Side-chain replacements in a minibinder against a RuvC-like resolvase

A glutamine on a β-strand of the RuvC-like resolvase meets both helices of a 63-residue minibinder. Beside it lies a hydrophobic patch of leucine and valines, bordered by an acidic helix. All structures and effects described here are predictions, and none rests on a binding measurement.

Target sequence: MRILGVDTSLTATGLALIDIATWPPSNPPRQPGEPVSYSAQVVTVGAPKPTKDKTKQAMARRVRTLLSDIEEVFKEDRPEHVGMEALAYGARGEGAWVLPWIFGEVISLTVEYSVPLTVVATKARAKFATGNGNADKQTVLLAVNRLEPEAEVANDNEADAMSVGAVVCQKLGLPIWPVTAYRTDVVSKLGD

Starting binder sequence: MRELSSAARSQLQLLFVFARSMARRREERRRDGDDDDDDDDRRRDAEDDRRYERLLRRYERLR

Predicted starting complex, target first:
Amino acid sequence: MRILGVDTSLTATGLALIDIATWPPSNPPRQPGEPVSYSAQVVTVGAPKPTKDKTKQAMARRVRTLLSDIEEVFKEDRPEHVGMEALAYGARGEGAWVLPWIFGEVISLTVEYSVPLTVVATKARAKFATGNGNADKQTVLLAVNRLEPEAEVANDNEADAMSVGAVVCQKLGLPIWPVTAYRTDVVSKLGD
Amino acid sequence: MRELSSAARSQLQLLFVFARSMARRREERRRDGDDDDDDDDRRRDAEDDRRYERLLRRYERLR
């Protein structure tokens, strides 16, 4: 089984691919709440640098380039489920139209490729990684590195994508991280 | 040909995504014809090269 975690950003979109072998079954059988065996790979990708051309069309070309790169993940070895971090409120300037557009276009990819989607609130993602929904980006990064030392997570965007992917894995009954009361609480409160 | 593990296939896929992104960012910069910020461009390209090399080395370990 393959899960994609996404943290959308114009300059630093995080992507996490999580692979879980569901066959052959473990021996002895996995206990409820016992983490599954998995592998995880992460990357950050961003749109081209802003140019001297400040038109909306120039911005749109940057966005379309980023979206084309993200789409490559769906074309071969398509993920069976996508998790996305919800948008934070309060974007200003070009972010006010660009960030919702990128977010919406990734949702559109899940529709185009017929992949189930789960959206994870920013506080839910932070709580799932650290036990604290108000944890800052560096606290989340450190927690993910303790949980994922072999994934070589390099920055907070990759850590956020990884955390969202981990939420989805536990929602599907395939926890990759130890099942705790706070992680169970996060999963129990996910939207449809 | 050897079959790739799921981990190696995922890493290879992300390596390709990053490589395309890196190449397109450099192409867009050239086409725009902007700037005498050659030091910033060199720093960003060097950072991208280091990231590409880390991704490639990880793929080599996984295959």

Each step modifies the template, the best design so far, and is compared with it. All replacements are in the binder.

Step 1. Arg58→Ala gives a large predicted loss. From helix 2, the arginine hydrogen-bonds to target Gln41 and the backbone of Ala40 and Glu150, rests against Ala151 and forms a salt bridge with Glu152. Alanine keeps none of these contacts, which probably explains the loss. The starting design remains the template.

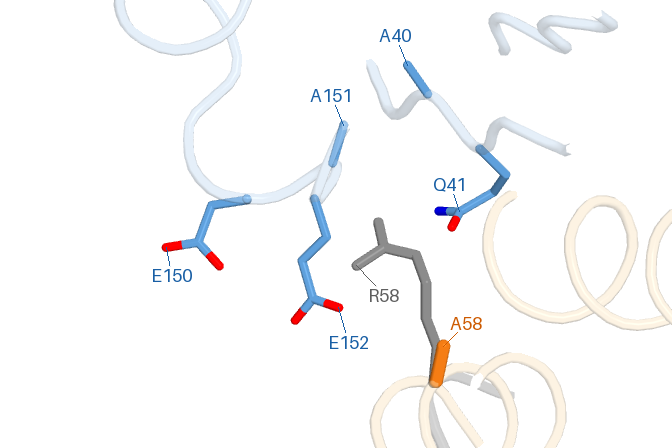
Arg58→Ala, with the old side chain in gray, the new one in orange and target Ala40, Gln41, Glu150, Ala151 and Glu152 in blue. Only one of the repeated predictions is pictured each time, with dashes for its possible hydrogen bonds; the discussion ignores those that don't recur across predictions.

Step 2. Gln11→Thr + Asp32→Ala + Asp34→Met underperforms in silico and is not kept. Positions 11 and 32 still touch target Gln41 and Thr51, respectively, while loop position 34 shifts from target Lys52 to Lys49. Binder Ser21 loses its hydrogen bond to the target Gly46 backbone. Removing two carboxylates near a lysine-bearing loop may be unfavorable, but no replacement is isolated.

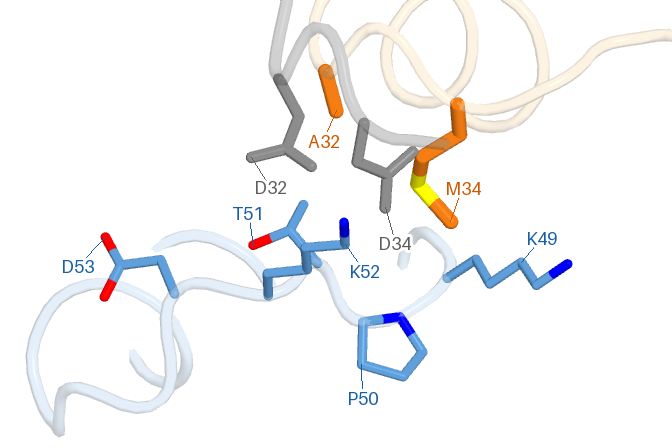
Asp34→Met and Asp32→Ala beside the target loop from Lys49 to Asp53.

Step 3. With Leu14→Val + Arg20→Leu + Ser21→Pro, the design is far less likely to bind, by the model. In helix 1, Leu14 lies against target Leu17, Gln41, Val42 and Val43, of which the shorter valine reaches only Val43. Leu20 gives up the salt bridges to target Asp69 and Glu72, and Pro21 loses the bond to Gly46 and may distort the helix. Any of these could contribute, and all are dropped.

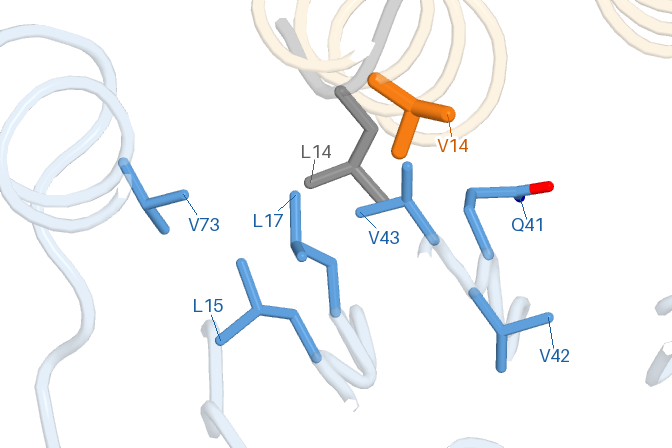
Leu14→Val among target Leu15, Leu17, Gln41, Val42, Val43 and Val73.

Step 4. Ser6→Leu + Arg51→Leu + Leu55→Val is predicted to be severely damaging. In the template, Ser6 touches target Asp19, Arg51 hydrogen-bonds to the backbone of target Thr44, and Leu55 meets target Val43. The variant cannot be placed reliably on the target, so contacts cannot show which replacement is responsible.

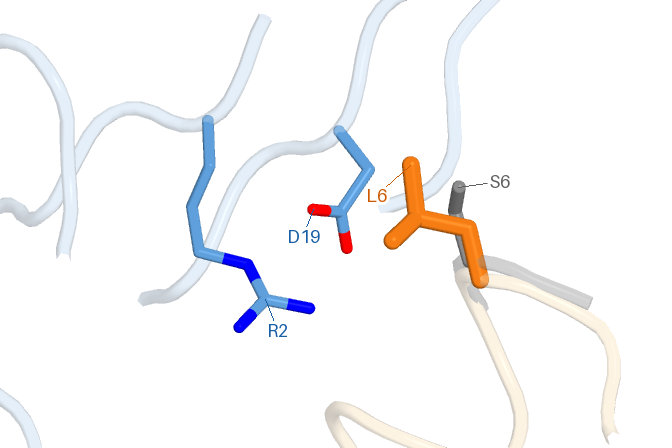
Ser6→Leu near target Arg2 and Asp19.

Step 5. Asp41→Arg yields a predicted gain and enters the template. The aspartate, in helix 2, forms a salt bridge with target Lys49, whereas the arginine has no stable partner, so the local contacts do not explain the result. Elsewhere, binder Arg24 and Arg25 gain hydrogen bonds to the backbone of target Thr65 and Gly46, although contacts with target Ser68 and Val43 are lost. Helix 1 may be seated more favorably.

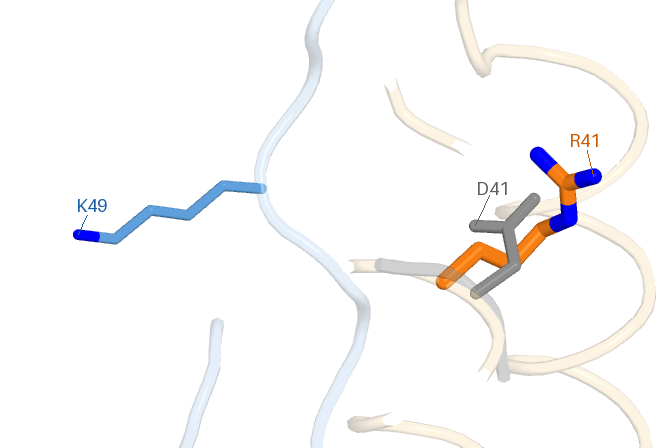
Asp41→Arg near target Lys49.

Step 6. Ser6→Pro + Phe16→Arg + Arg50→Ala leaves predicted affinity about unchanged, and the template stays. Proline touches target Asp19 as serine does, and position 50 has no lasting contact in either form. Position 16 trades packing against target Glu72 for a salt bridge to Glu76, while binder Arg51 loses its bond to target Thr44. The effects may be small or may cancel.

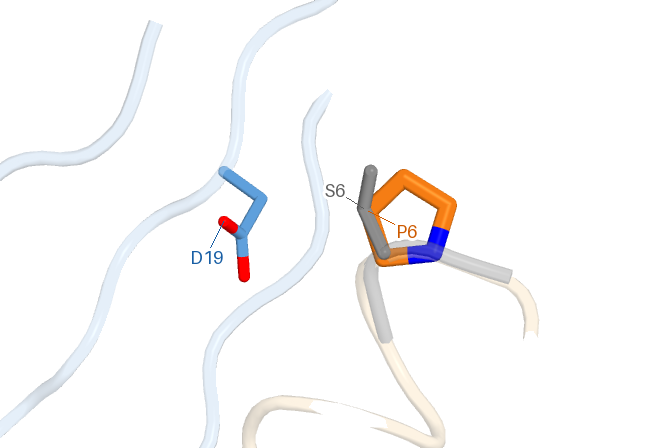
Ser6→Pro next to target Asp19.

Step 7. For Leu14→Pro, predicted affinity is much lower. The leucine covers the strand patch around target Leu17 and Val43, and with proline no dependable binding mode emerges. Proline both removes hydrophobic bulk and interrupts helical hydrogen bonding, and either effect could account for the loss.

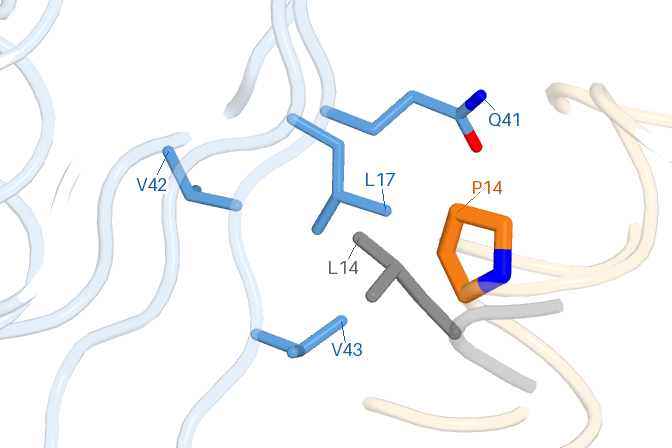
Leu14→Pro with target Leu17, Gln41, Val42 and Val43.

Step 8. Glu60→Leu is predicted to be tolerated, without benefit, and is not carried forward. Neither side chain at this helix 2 position holds a contact with the target, which fits the neutral result. Elsewhere, binder Leu55 regains target Val43 and binder Arg20 loses its salt bridge to target Asp69.

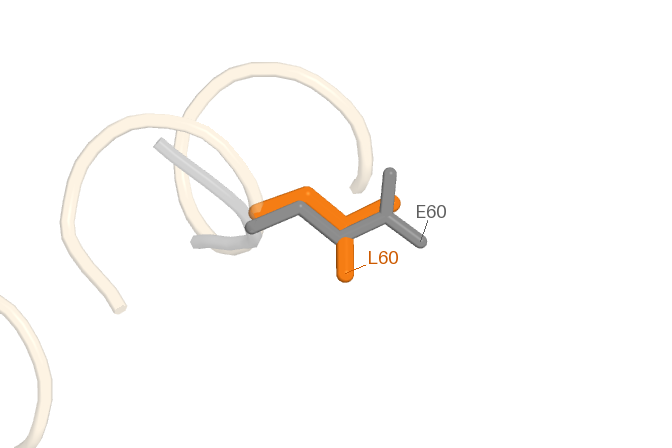
Glu60→Leu, with no target residue close enough to be drawn.

Step 9. Val17→Lys produces a large predicted loss. The valine, in helix 1, sits against target Asp69, and the lysine variant has no reliably defined position on the target. Although a positive charge might seem suited to this acidic helix, the site plausibly needs a compact side chain and lacks room for a long, charged one.

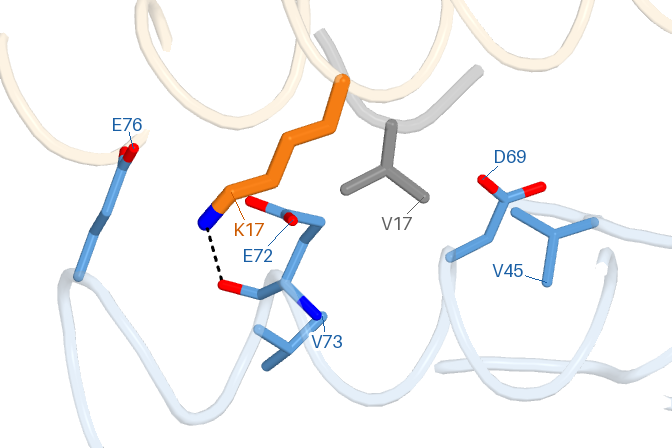
Val17→Lys among target Val45, Asp69, Glu72, Val73 and Glu76.

Step 10. Glu3→Gly + Ser6→Pro + Arg24→His outperforms the template in silico, and all three replacements are carried forward. Position 3 has no stable contact before or after, and position 6 stays against target Asp19. His24 still lies on target Thr65, without the bond to its backbone, and hydrogen-bonds to Asp69 in place of a salt bridge. Farther along helix 1, binder Glu28 gains a salt bridge to target Arg61, which binder Arg31 also approaches despite their like charges. The shorter histidine may let this end of the helix settle closer, but its share is not isolated.

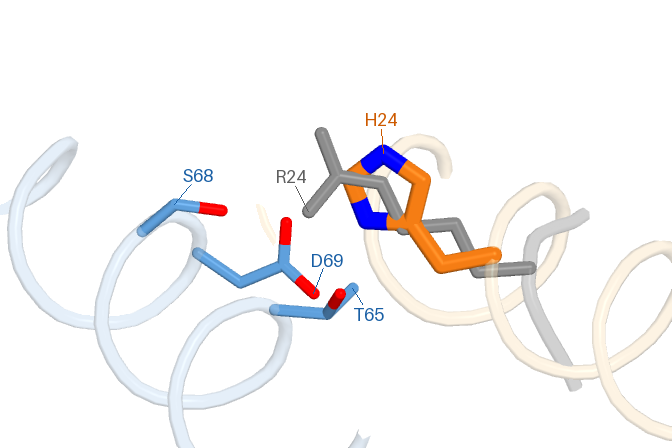
Arg24→His beside target Thr65, Ser68 and Asp69.

Step 11. Gln11→Asn + Leu14→Phe + Phe16→Val lowers predicted affinity and is set aside. Asn11 adds a hydrogen bond to target Gln41, and Phe14 extends the leucine's contacts to target Leu15 and Ala16. However, Val16 no longer reaches target Glu72, and in helix 2, Leu55 leaves target Val43 and Arg58 loses its salt bridge to target Glu152. The larger ring may displace helix 2, though the other replacements could also matter.

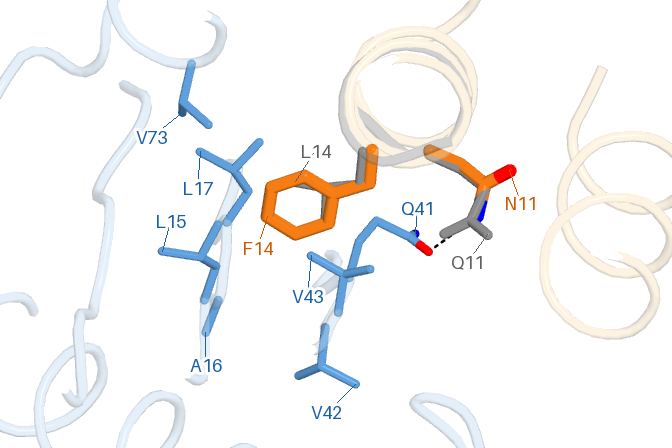
Leu14→Phe and Gln11→Asn with target Leu15 to Leu17, Gln41 to Val43 and Val73.

Step 12. Glu28→Arg + Asp32→Asn + Arg58→Pro makes the design much less likely to bind, by the model. In the template, Glu28 pairs with target Arg61 and Arg62, and Asp32 pairs with Arg62 while hydrogen-bonding to the target loop from Thr51 to Asp53. Arg28 instead puts a positive charge beside Arg62, and Asn32 only grazes target Lys52. Pro58 loses all the arginine's contacts. Given step 1, that alone might suffice, so the cost of removing the two acids is uncertain.

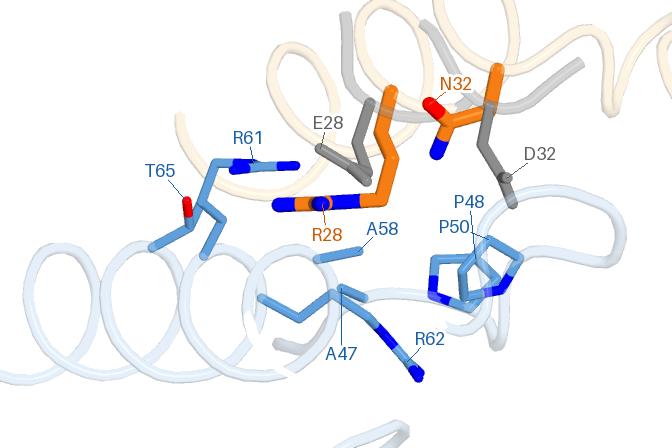
Asp32→Asn and Glu28→Arg near target Pro48, Pro50, Arg61 and Arg62.

Step 13. Arg58→Lys is about neutral in silico, and the template keeps arginine. Lysine hydrogen-bonds to target Gln41 and the backbone of Glu150 and Ala151, and touches Glu152 without a salt bridge. Set against alanine and proline, this suggests that the position needs a long, positively charged hydrogen-bond donor, which either basic residue supplies.

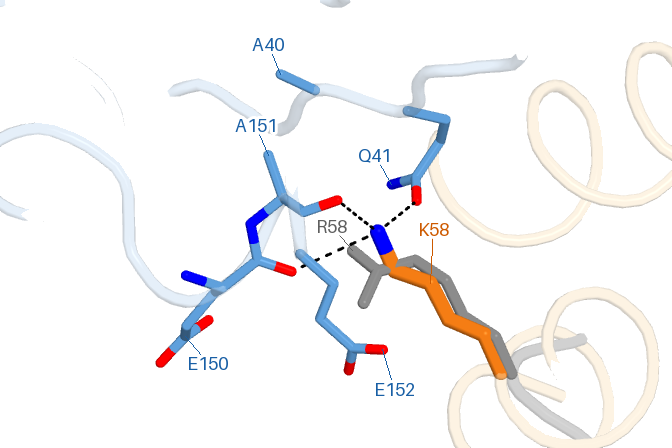
Arg58→Lys with target Ala40, Gln41, Glu150, Ala151 and Glu152.

Step 14. Arg9→Gln + Phe16→Tyr + Arg31→Ile brings neither a predicted gain nor a loss and is not adopted. Gln9 gives up a salt bridge to target Asp77 but also removes a like charge near target Arg2. Tyr16 keeps the contact with target Glu72. Ile31 withdraws from target Arg61, which also loses its salt bridge to binder Glu28. Lost attraction and relieved repulsion may balance.

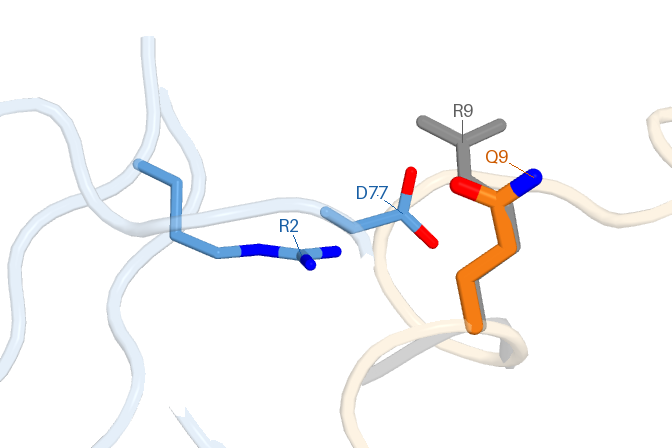
Arg9→Gln near target Arg2 and Asp77.

Step 15. Ala7→Thr + Leu14→Asn + Ser21→Glu is predicted to be highly damaging. In the template, Ala7 skims target Asp19, Ser39 and Gln41, Leu14 covers the hydrophobic patch, and Ser21 fits against target Val45 and Gly46. The variant's placement is too uncertain to assign contacts. A polar amide on the patch is a plausible cause, as is crowding at either small residue.

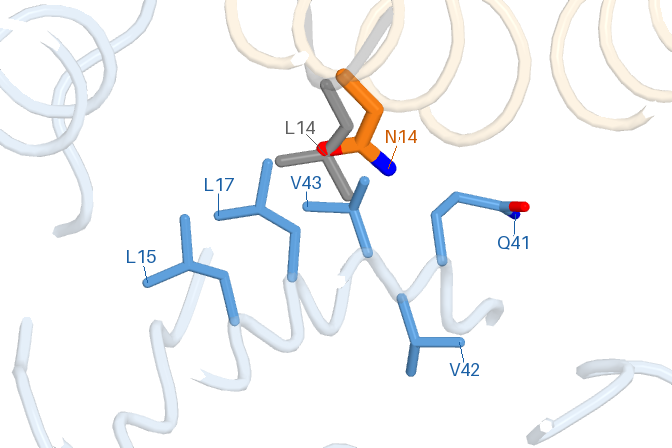
Leu14→Asn, with the variant laid onto the template's pose, among target Leu15, Leu17, Gln41, Val42 and Val43.

Step 16. Ala7→Val + Arg9→Gln + Leu55→Phe underperforms in silico by a wide margin. Val7 now presses on target Ser39, Gln9 loses the salt bridge to target Asp77, and Phe55 meets target Val43 as leucine does. Binder Pro6 and Ser10 lose their packing against target Asp19 and Gln41, respectively. Because Gln9 appears in the neutral variant of step 14, added bulk at position 7 or 55 is the likelier cause.

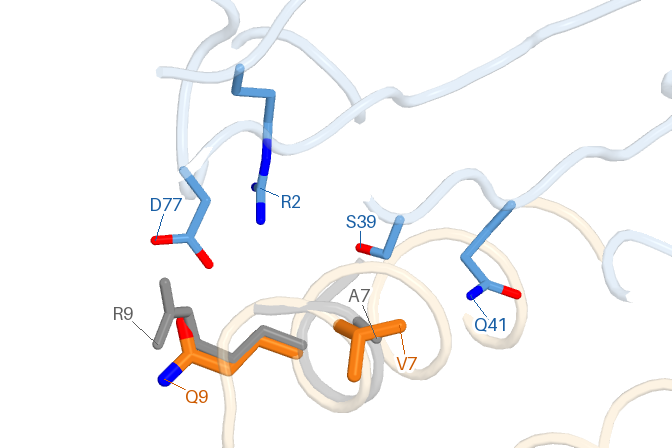
Ala7→Val and Arg9→Gln with target Arg2, Ser39, Gln41 and Asp77.

The best design is the template from step 10, carrying Glu3→Gly + Ser6→Pro + Arg24→His + Asp41→Arg. By the model, it is far more likely to bind than the starting design, and its interface is predicted with confidence.

Final binder sequence: MRGLSPAARSQLQLLFVFARSMAHRREERRRDGDDDDDDDRRRRDAEDDRRYERLLRRYERLR

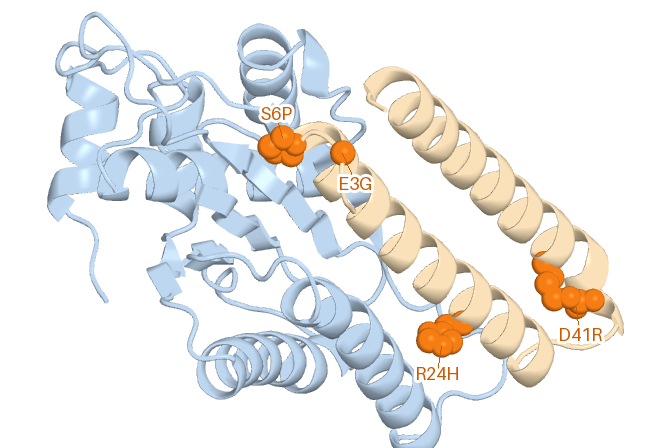
The final complex, with the target in pale blue, the binder in pale orange and side chains that differ from the start as orange spheres.

The predictions favor a binder that lays one helix along the target's strands and acidic helix, supported by a second helix. Single replacements give the clearest evidence at three binder positions: leucine at 14 on the patch around target Leu17 and Val43, compact valine at 17 against target Asp69, and arginine or lysine at 58 reaching target Gln41 and the Glu150 backbone. Every variant that replaces Leu14 fares worse, though only proline is tested alone.

Combined replacements suggest, less firmly, small residues at binder positions 7 and 21, leucine at 55, Arg20 and His24 facing target Asp69, and acids at 28 and 32 facing target Arg61 and Arg62. Arginine is favored over aspartate at binder position 41 despite lacking a stable contact, while positions 9, 16, 31, 50 and 60 accept some change. The predictions argue against proline within the contacting stretches of helix, although it is accepted near the N-terminus at position 6. They also disfavor a polar residue at 14, lysine at 17, a short side chain at 58 and extra bulk against the target's strands.